# Designing a minibinder against CheY

The target is the bacterial chemotaxis protein CheY.

Target sequence: MTKILVIDDDSQILEMVTEFLADAGYEVFGASDGDKGVELFREKSPDLVITDIIMPGKEGIGTLMDIKNQAPDVKAIAISGGGRVVRASDALKDASFFGAEEIIEKPFSCDNLLETVKKVLGESNKS

Starting binder, 64 residues: SLHKFSALGILMLRIYKEYLRRRRAGLPVTVAGLTAAEIEKMKEHLKKVYGLTDEEFDRAVEEV

A model of the two together, with the target as the first chain:
């Protein structure tokens, strides 16, 4: 069963995403900050990390870089609260600097999240 | 000037600005869990992605 770690300090988003992805058939672990996220990553060895990049404490960027340094093959999706109208390729290049394969901007739909998860895991497309 | 940057690009500019503030103040320069070397690589990334000269980058940092 594919394991997903979700890191977000917003408890409503964390609960919503965790429940939605669990209903979609994934094993989901939630962390409310980056330090807890790194601990869960070490313990559970997830296949995908979804992290909010704007969090107090251990910043989402630093967390993502630590995880990718430890496990270069893990997939990552960054969540951003920016809401800016910019070229999608530039936003993705910025996210890839920190090891993310995709970026999702708040507000996002659960369907868009699942589509992105499947894309990054290679589940909805050819291998 | 800042309108062309993604939200993550803006965050990177803010990280660089704080890094400069700390460096000038003689404080520990780690920002957002990034080392000084990582923050300098972040500057080069932004210059490349957004086609910035050093002067344009410096101006963007001042404006954020």
């Amino acid at each position: 069963m594919t394991k997903i770690l979700v890191i977000d300090d917003d408890s409503q988003i964390l609960e919503m995403v965790t429940e939605f992805l669990a209903d979609a058939g994934y094993e989901v672990f939630g962390a409310s900050d980056g330090d807890k996220g790194v601990e869960l990553f070490r313990e559970k060895s997830p296949d995908l990390v979804i992290t909010d990049i704007i969090m107090p404490g251990k910043e989402g960027i630093g967390t993502l870089m630590d995880i990718k340094n430890q496990a270069p093959d893990v997939k990552a999706i960054a969540i951003s609260g920016g809401g800016r109208v910019v070229r999608a390729s530039d936003a993705l290049k910025d996210a890839s600097f920190f090891g993310a394969e995709e970026i999702i901007e708040k507000p996002f739909s659960c369907d868009n999240l699942l589509e992105t998860v499947k894309k990054v895991l290679g589940e909805s497309n050819k291998s | 000037s800042l309108h062309k940057f993604s939200a993550l690009g803006i965050l990177m500019l803010r990280i660089y600005k704080e890094y400069l503030r700390r460096r000038r103040a003689g404080l520990p320069v780690t920002v957002a869990g990034l080392t000084a070397a990582e923050i300098e690589k972040m500057k080069e990334h932004l210059k490349k992605v957004y086609g910035l000269t050093d002067e344009e980058f410096d101006r963007a940092v001042e404006e954020v």

All structures and outcomes here come from computational prediction, and no binding has been measured in an experiment.

## The first helix and the N-terminal loop

Mutant 1, Leu8→Ile in the binder's first helix, is superior to the starting design by the score. Leucine lies against the target's Ile53, Ile61, Asp94, Ala95 and Phe98. Isoleucine gives up Ile61, keeps the rest and reaches Ile54 and Ser80. Both side chains are hydrophobic and equal in size, so isoleucine's earlier branch probably fits this largely nonpolar pocket better. This mutant becomes the incumbent, the best design so far and the base for further substitutions.

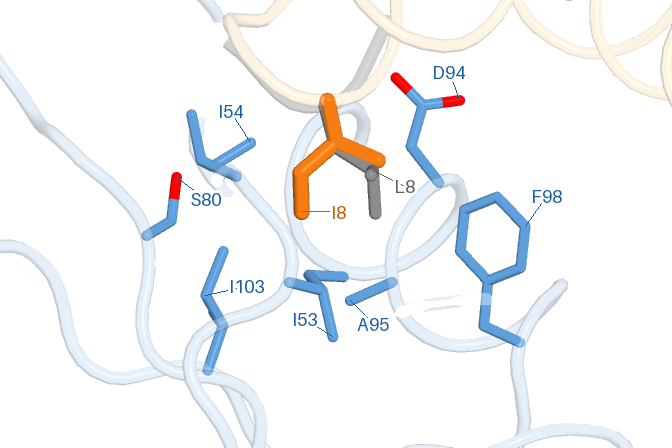
Leu8→Ile among the target's Ile53, Ile54, Ser80 and Phe98, with the old side chain gray, the new one orange and target residues blue. In every panel, a dashed line is a polar contact in that particular model; the discussion ignores those that don't recur across predictions.

Mutant 2, Leu2→Val/Ile10→Met/Glu38→Arg, is predicted to bind far worse than the incumbent. The target's Arg84 loses its backbone hydrogen bonds with binder residues 2 and 5, and its packing with residue 10. In the second helix, Arg38 keeps the target's Met65 and adds packing and a hydrogen bond to the backbone of Phe97. Releasing Arg84 plausibly outweighs that gain.

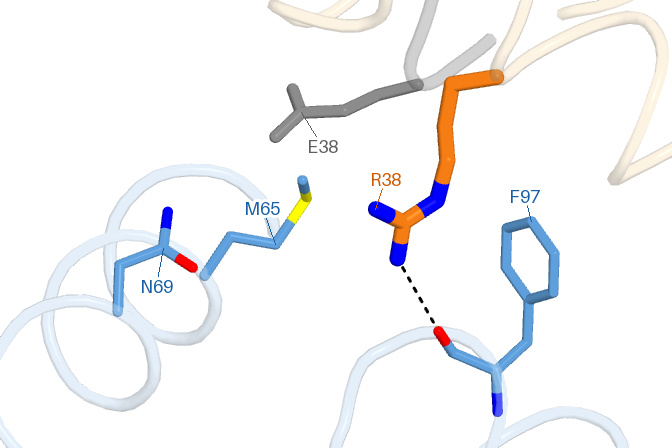
Glu38→Arg beside the target's Met65, Asn69 and Phe97.

Mutant 3, Ile8→Leu/Ile15→Thr, is inferior by the score. Leu8 loses the target's Ile54 and Ser80, while residue 15 only grazes the target's Ile61 before and after. Given mutant 1, the return to leucine is the likelier cause.

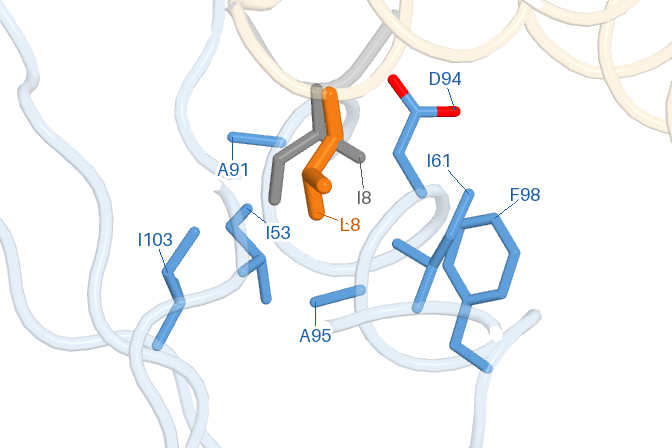
Ile8→Leu near the target's Ile53, Ile61, Asp94 and Phe98.

Mutant 4, Phe5→Asn/Ile8→Lys, is far inferior by the score. The model cannot place it on the target with confidence. Lysine would bring a charge into Ile8's nonpolar pocket, a likely penalty, but asparagine may also disturb the loop that holds the target's Arg84.

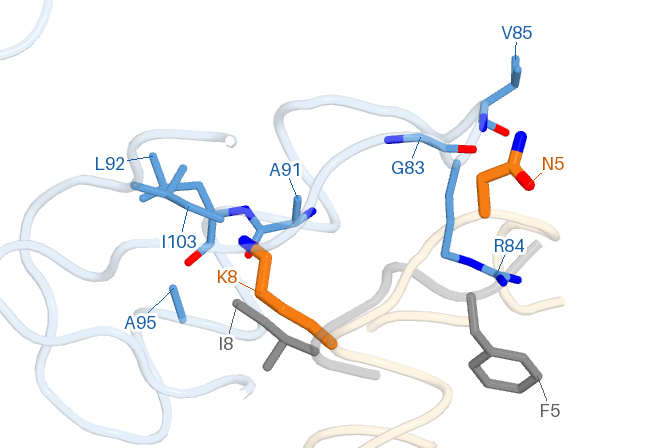
Phe5→Asn/Ile8→Lys laid onto the incumbent's pose, near the target's Arg84, Ala91, Ala95 and Ile103.

With Phe5→Tyr/Ile8→Leu, mutant 5 is predicted to bind worse. Tyr5 preserves the backbone hydrogen bond to the target's Arg84. Leu8 reaches the target's Ile54 this time but still misses Ser80, which again points to the shape of residue 8.

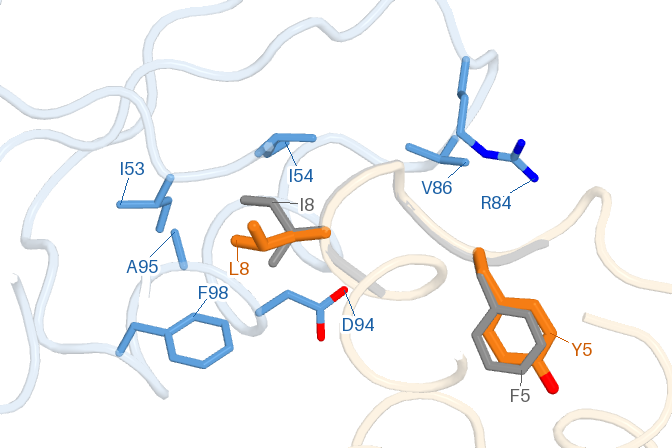
Phe5→Tyr/Ile8→Leu with the target's Arg84, Ile53, Ile54 and Phe98.

## Around the target's Ile61 and Asp94

Mutant 6, Gly9→His/Leu11→Phe/His45→Leu, is predicted to bind far worse. No reliable binding arrangement emerges. In the incumbent, Gly9 skims the target's Asp94, Leu11 rests on Ile54 and Ile61, and His45 hydrogen-bonds to Asp94 while lying against Lys93 and Phe97. Larger residues at 9 and 11 could crowd the interface, and leucine cannot replace histidine's hydrogen bond. These effects cannot be separated.

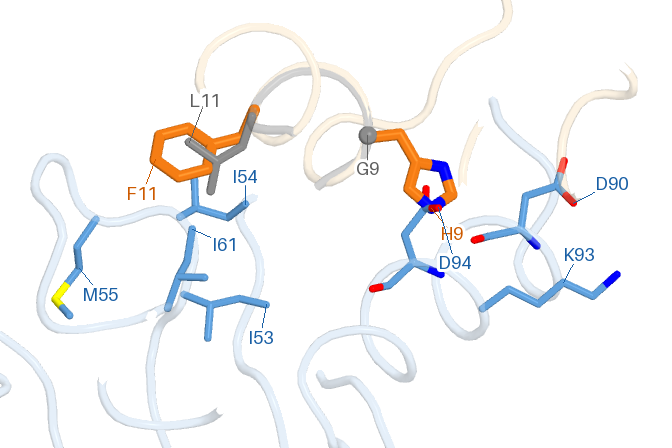
Gly9→His and Leu11→Phe laid onto the incumbent's pose, near the target's Ile54, Ile61 and Asp94.

For mutant 7, Ser6→His/Ile8→Ala/Ala32→Ile, the score is far inferior. Its position on the target is also uncertain. Small Ser6 normally fits against the target's Ala91 and hydrogen-bonds to Asp94, while Ala32 touches the target's Lys58. Enlarging either may cause clashes, and alanine would leave much of Ile8's pocket empty.

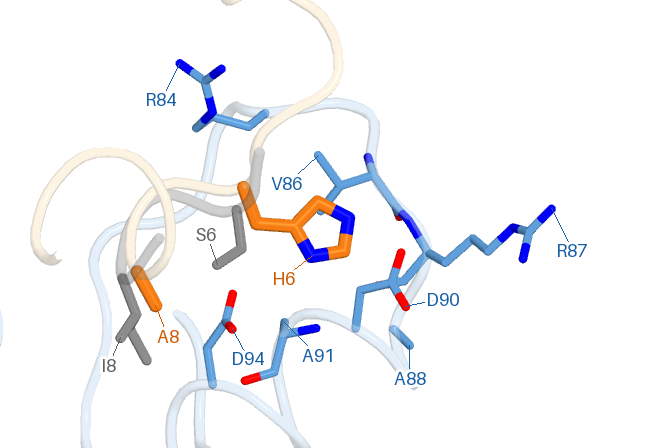
Ser6→His and Ile8→Ala laid onto the incumbent's pose, near the target's Arg84, Ala91 and Asp94.

Mutant 8, Leu11→Glu/Ile15→Thr/Asp58→Tyr, is predicted to bind better. Glu11 keeps the target's Ile54 but leaves Ile61, against which the binder's Thr15 and Ala32 now settle. Binder residue 58, in the third helix, has no lasting target contact in either form. Packing around Ile61 is redistributed, but no single substitution can be credited. All three carry forward in the new incumbent.

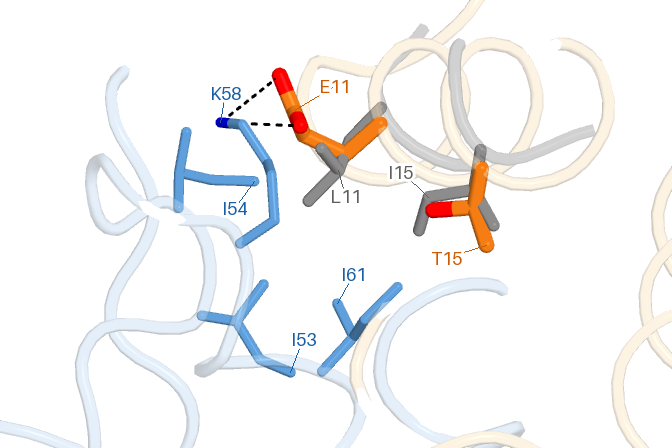
Leu11→Glu and Ile15→Thr beside the target's Ile53, Ile54, Lys58 and Ile61.

## The target's Arg84 loop and the binder's second helix

Mutant 9, Leu2→Ile/Phe5→Tyr, is superior by the score. Both loop positions retain their backbone hydrogen bonds to the target's Arg84. Elsewhere, the binder's Glu11 gains the target's Ile61, and its Leu34 gains Gly62. The benefit may come from a small shift in how the binder sits, since the substituted residues have no new partners. This mutant takes over as incumbent.

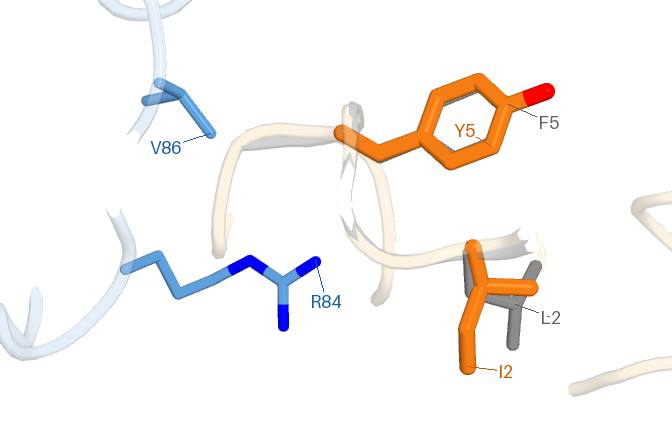
Leu2→Ile/Phe5→Tyr beside the target's Arg84 and Val86.

Mutant 10, Thr30→Ser/Glu38→Pro, is about level with the incumbent by the score. Residue 30 makes no persistent target contact either way. Glu38 packs against the target's Met65 and hydrogen-bonds to Asn69, whereas proline only brushes Met65 and Phe97. The binder's Met42 gains the target's Phe98. The Asn69 bond appears dispensable here, but the incumbent stays.

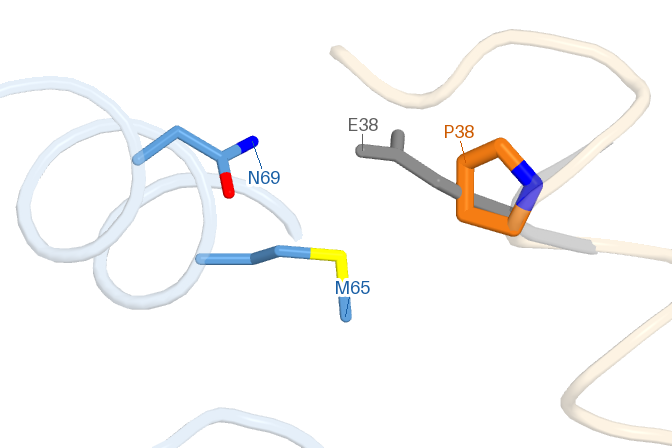
Glu38→Pro next to the target's Met65 and Asn69.

Mutant 11, Ala7→Pro/Ala60→Asp, is predicted to bind worse. Ala7, early in the first helix, lightly touches the target's Ile54, Ser80, Gly81 and Arg84; proline keeps all but Arg84. Binder residue 60 has no stable target contact. Ile2 and Tyr5 lose their backbone bonds to Arg84, and Glu11 loses the target's Ile61, which may account for the decline.

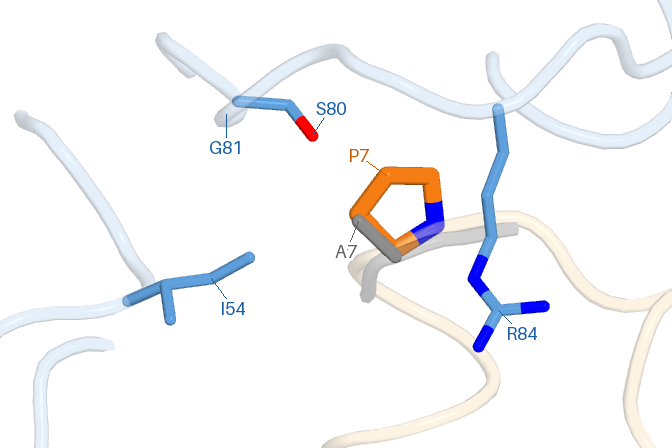
Ala7→Pro near the target's Ile54, Ser80, Gly81 and Arg84.

Glu11→Leu/Tyr50→Leu makes mutant 12 far inferior by the score. The prediction settles on no trustworthy complex. Leu11 was compatible with earlier incumbents, so suspicion falls on position 50. There tyrosine lies against the target's Asp90 and Asp94 and hydrogen-bonds to Asp94, a role leucine cannot fill without a hydroxyl.

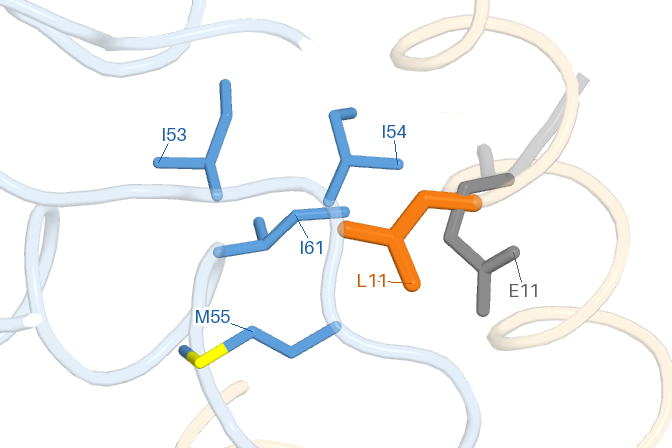
Glu11→Leu laid onto the incumbent's pose is shown with the target's Ile53, Ile54, Met55 and Ile61.

Mutant 13, Ala7→Pro/Glu38→Pro/Ala60→Asp, is predicted to bind about as well as the incumbent. Pro7 now packs against the target's Arg84, Pro38 only skims Met65 and Phe97, and Asp60 still has no steady partner. Unlike in mutant 11, the loop's bonds to Arg84 survive, although the contacts do not explain why adding Pro38 should preserve them. Nothing is carried forward.

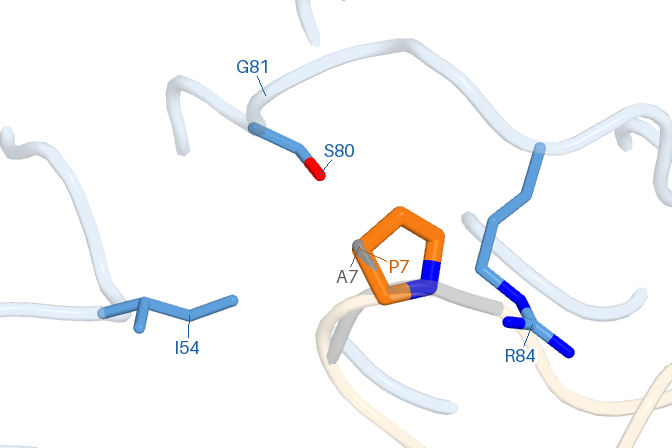
Ala7→Pro with the target's Ile54, Ser80, Gly81 and Arg84.

Mutant 14, Val49→His, is predicted to bind far worse. Valine rests against the target's Asp90 and Lys93. Histidine keeps both and adds hydrogen bonds to Asp90 and Asp94. However, the binder's Ile8 trades the target's Phe98 for Ala91, and Ile2 and Tyr5 let go of Arg84. The larger side chain seems to shift the binder, so that local hydrogen bonds come at the expense of distant contacts.

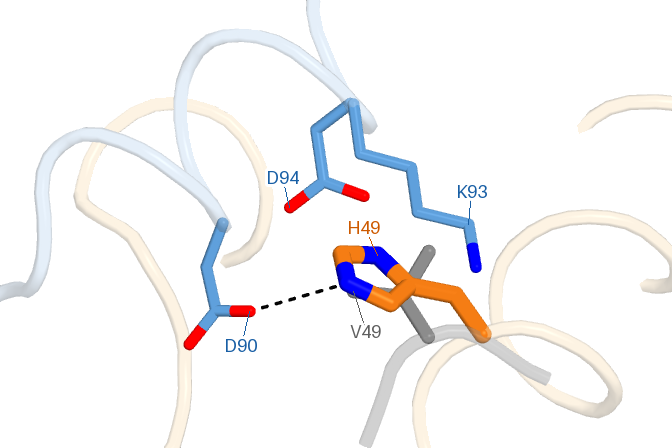
Val49→His against the target's Asp90, Lys93 and Asp94.

## The start of the first helix and its pocket

Mutant 15, Ala7→Pro alone, leaves the score essentially unchanged. Proline lightly touches the target's Ile54, Ser80 and Gly81. Both it and the binder's Ile10 lose Arg84, but the loop's backbone bonds remain. Proline is often tolerated in a helix's first turn, and it does not by itself explain mutant 11. The incumbent keeps Ala7.

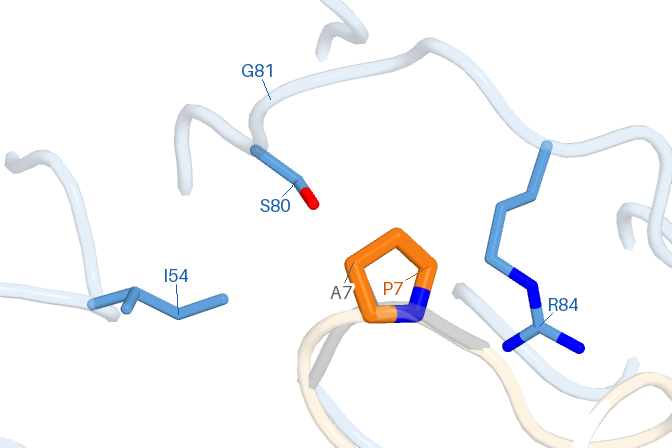
Ala7→Pro alone, beside the target's Ile54, Ser80, Gly81 and Arg84.

Mutant 16, Ile8→Leu/Glu38→Gln, is far inferior by the score. Leu8 exchanges the target's Ile54 and Ser80 for Ile61, Gln38 keeps Met65 without the bond to Asn69, and Tyr5 loses its bond to Arg84. Since the Pro38 mutants give up Asn69 at no evident cost, leucine and the loosened loop are the likelier causes.

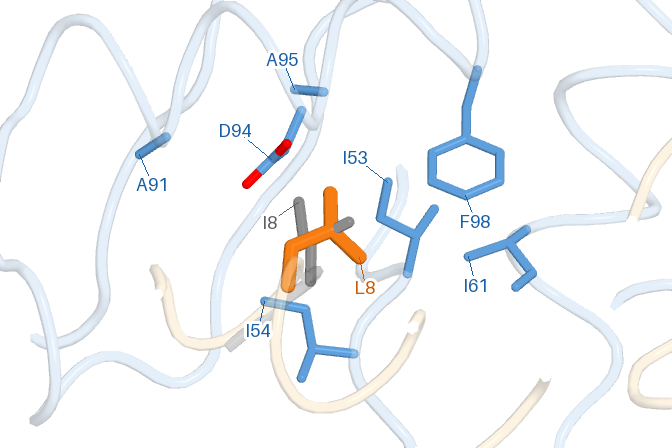
Ile8→Leu among the target's Ile53, Ile54, Ile61 and Phe98.

## The whole interface

The best design is mutant 9, which carries Leu2→Ile/Phe5→Tyr/Leu8→Ile/Leu11→Glu/Ile15→Thr/Asp58→Tyr. It is predicted to bind far better than the starting design, with a confidently modelled interface.

Final sequence: SIHKYSAIGIEMLRTYKEYLRRRRAGLPVTVAGLTAAEIEKMKEHLKKVYGLTDEEFYRAVEEV

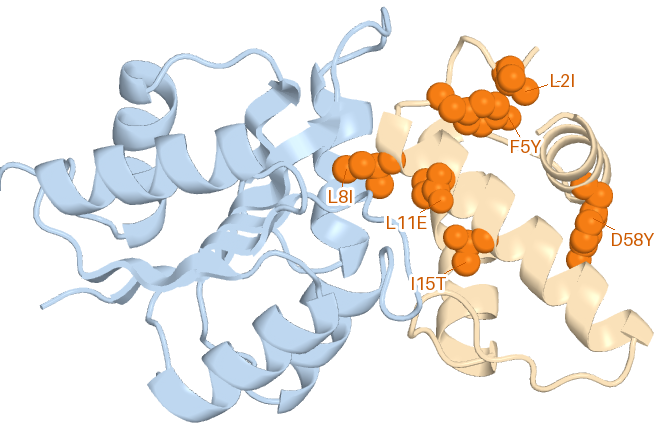
The final complex, with the target pale blue, the binder pale orange and side chains that differ from the start as orange spheres.

The predictions favor isoleucine at binder position 8, filling the pocket formed by the target's Ile53, Ile54, Ser80, Ala95 and Phe98. Leucine is inferior there, and the mutants containing lysine or alanine fare far worse. Nonpolar Met12, Leu34 and Met42 extend the packing over the target's Phe97, Phe98 and Met65, while Glu11 and Thr15 lie against its Ile61.

The favored designs also hold the target's Arg84 through the backbone of the N-terminal loop, best with Ile2 and Tyr5 together. They meet the target's Asp94 with hydrogen-bonding side chains at Ser6, His45 and Tyr50, although none of these is tested alone. Positions 7 and 38 tolerate proline without benefit.

The predictions argue against charge or a cavity at position 8, replacing the partners of Asp94 with nonpolar residues, and exchanging compact Val49 for histidine. They favor keeping the pocket filled and Arg84 held over adding hydrogen bonds that cost either.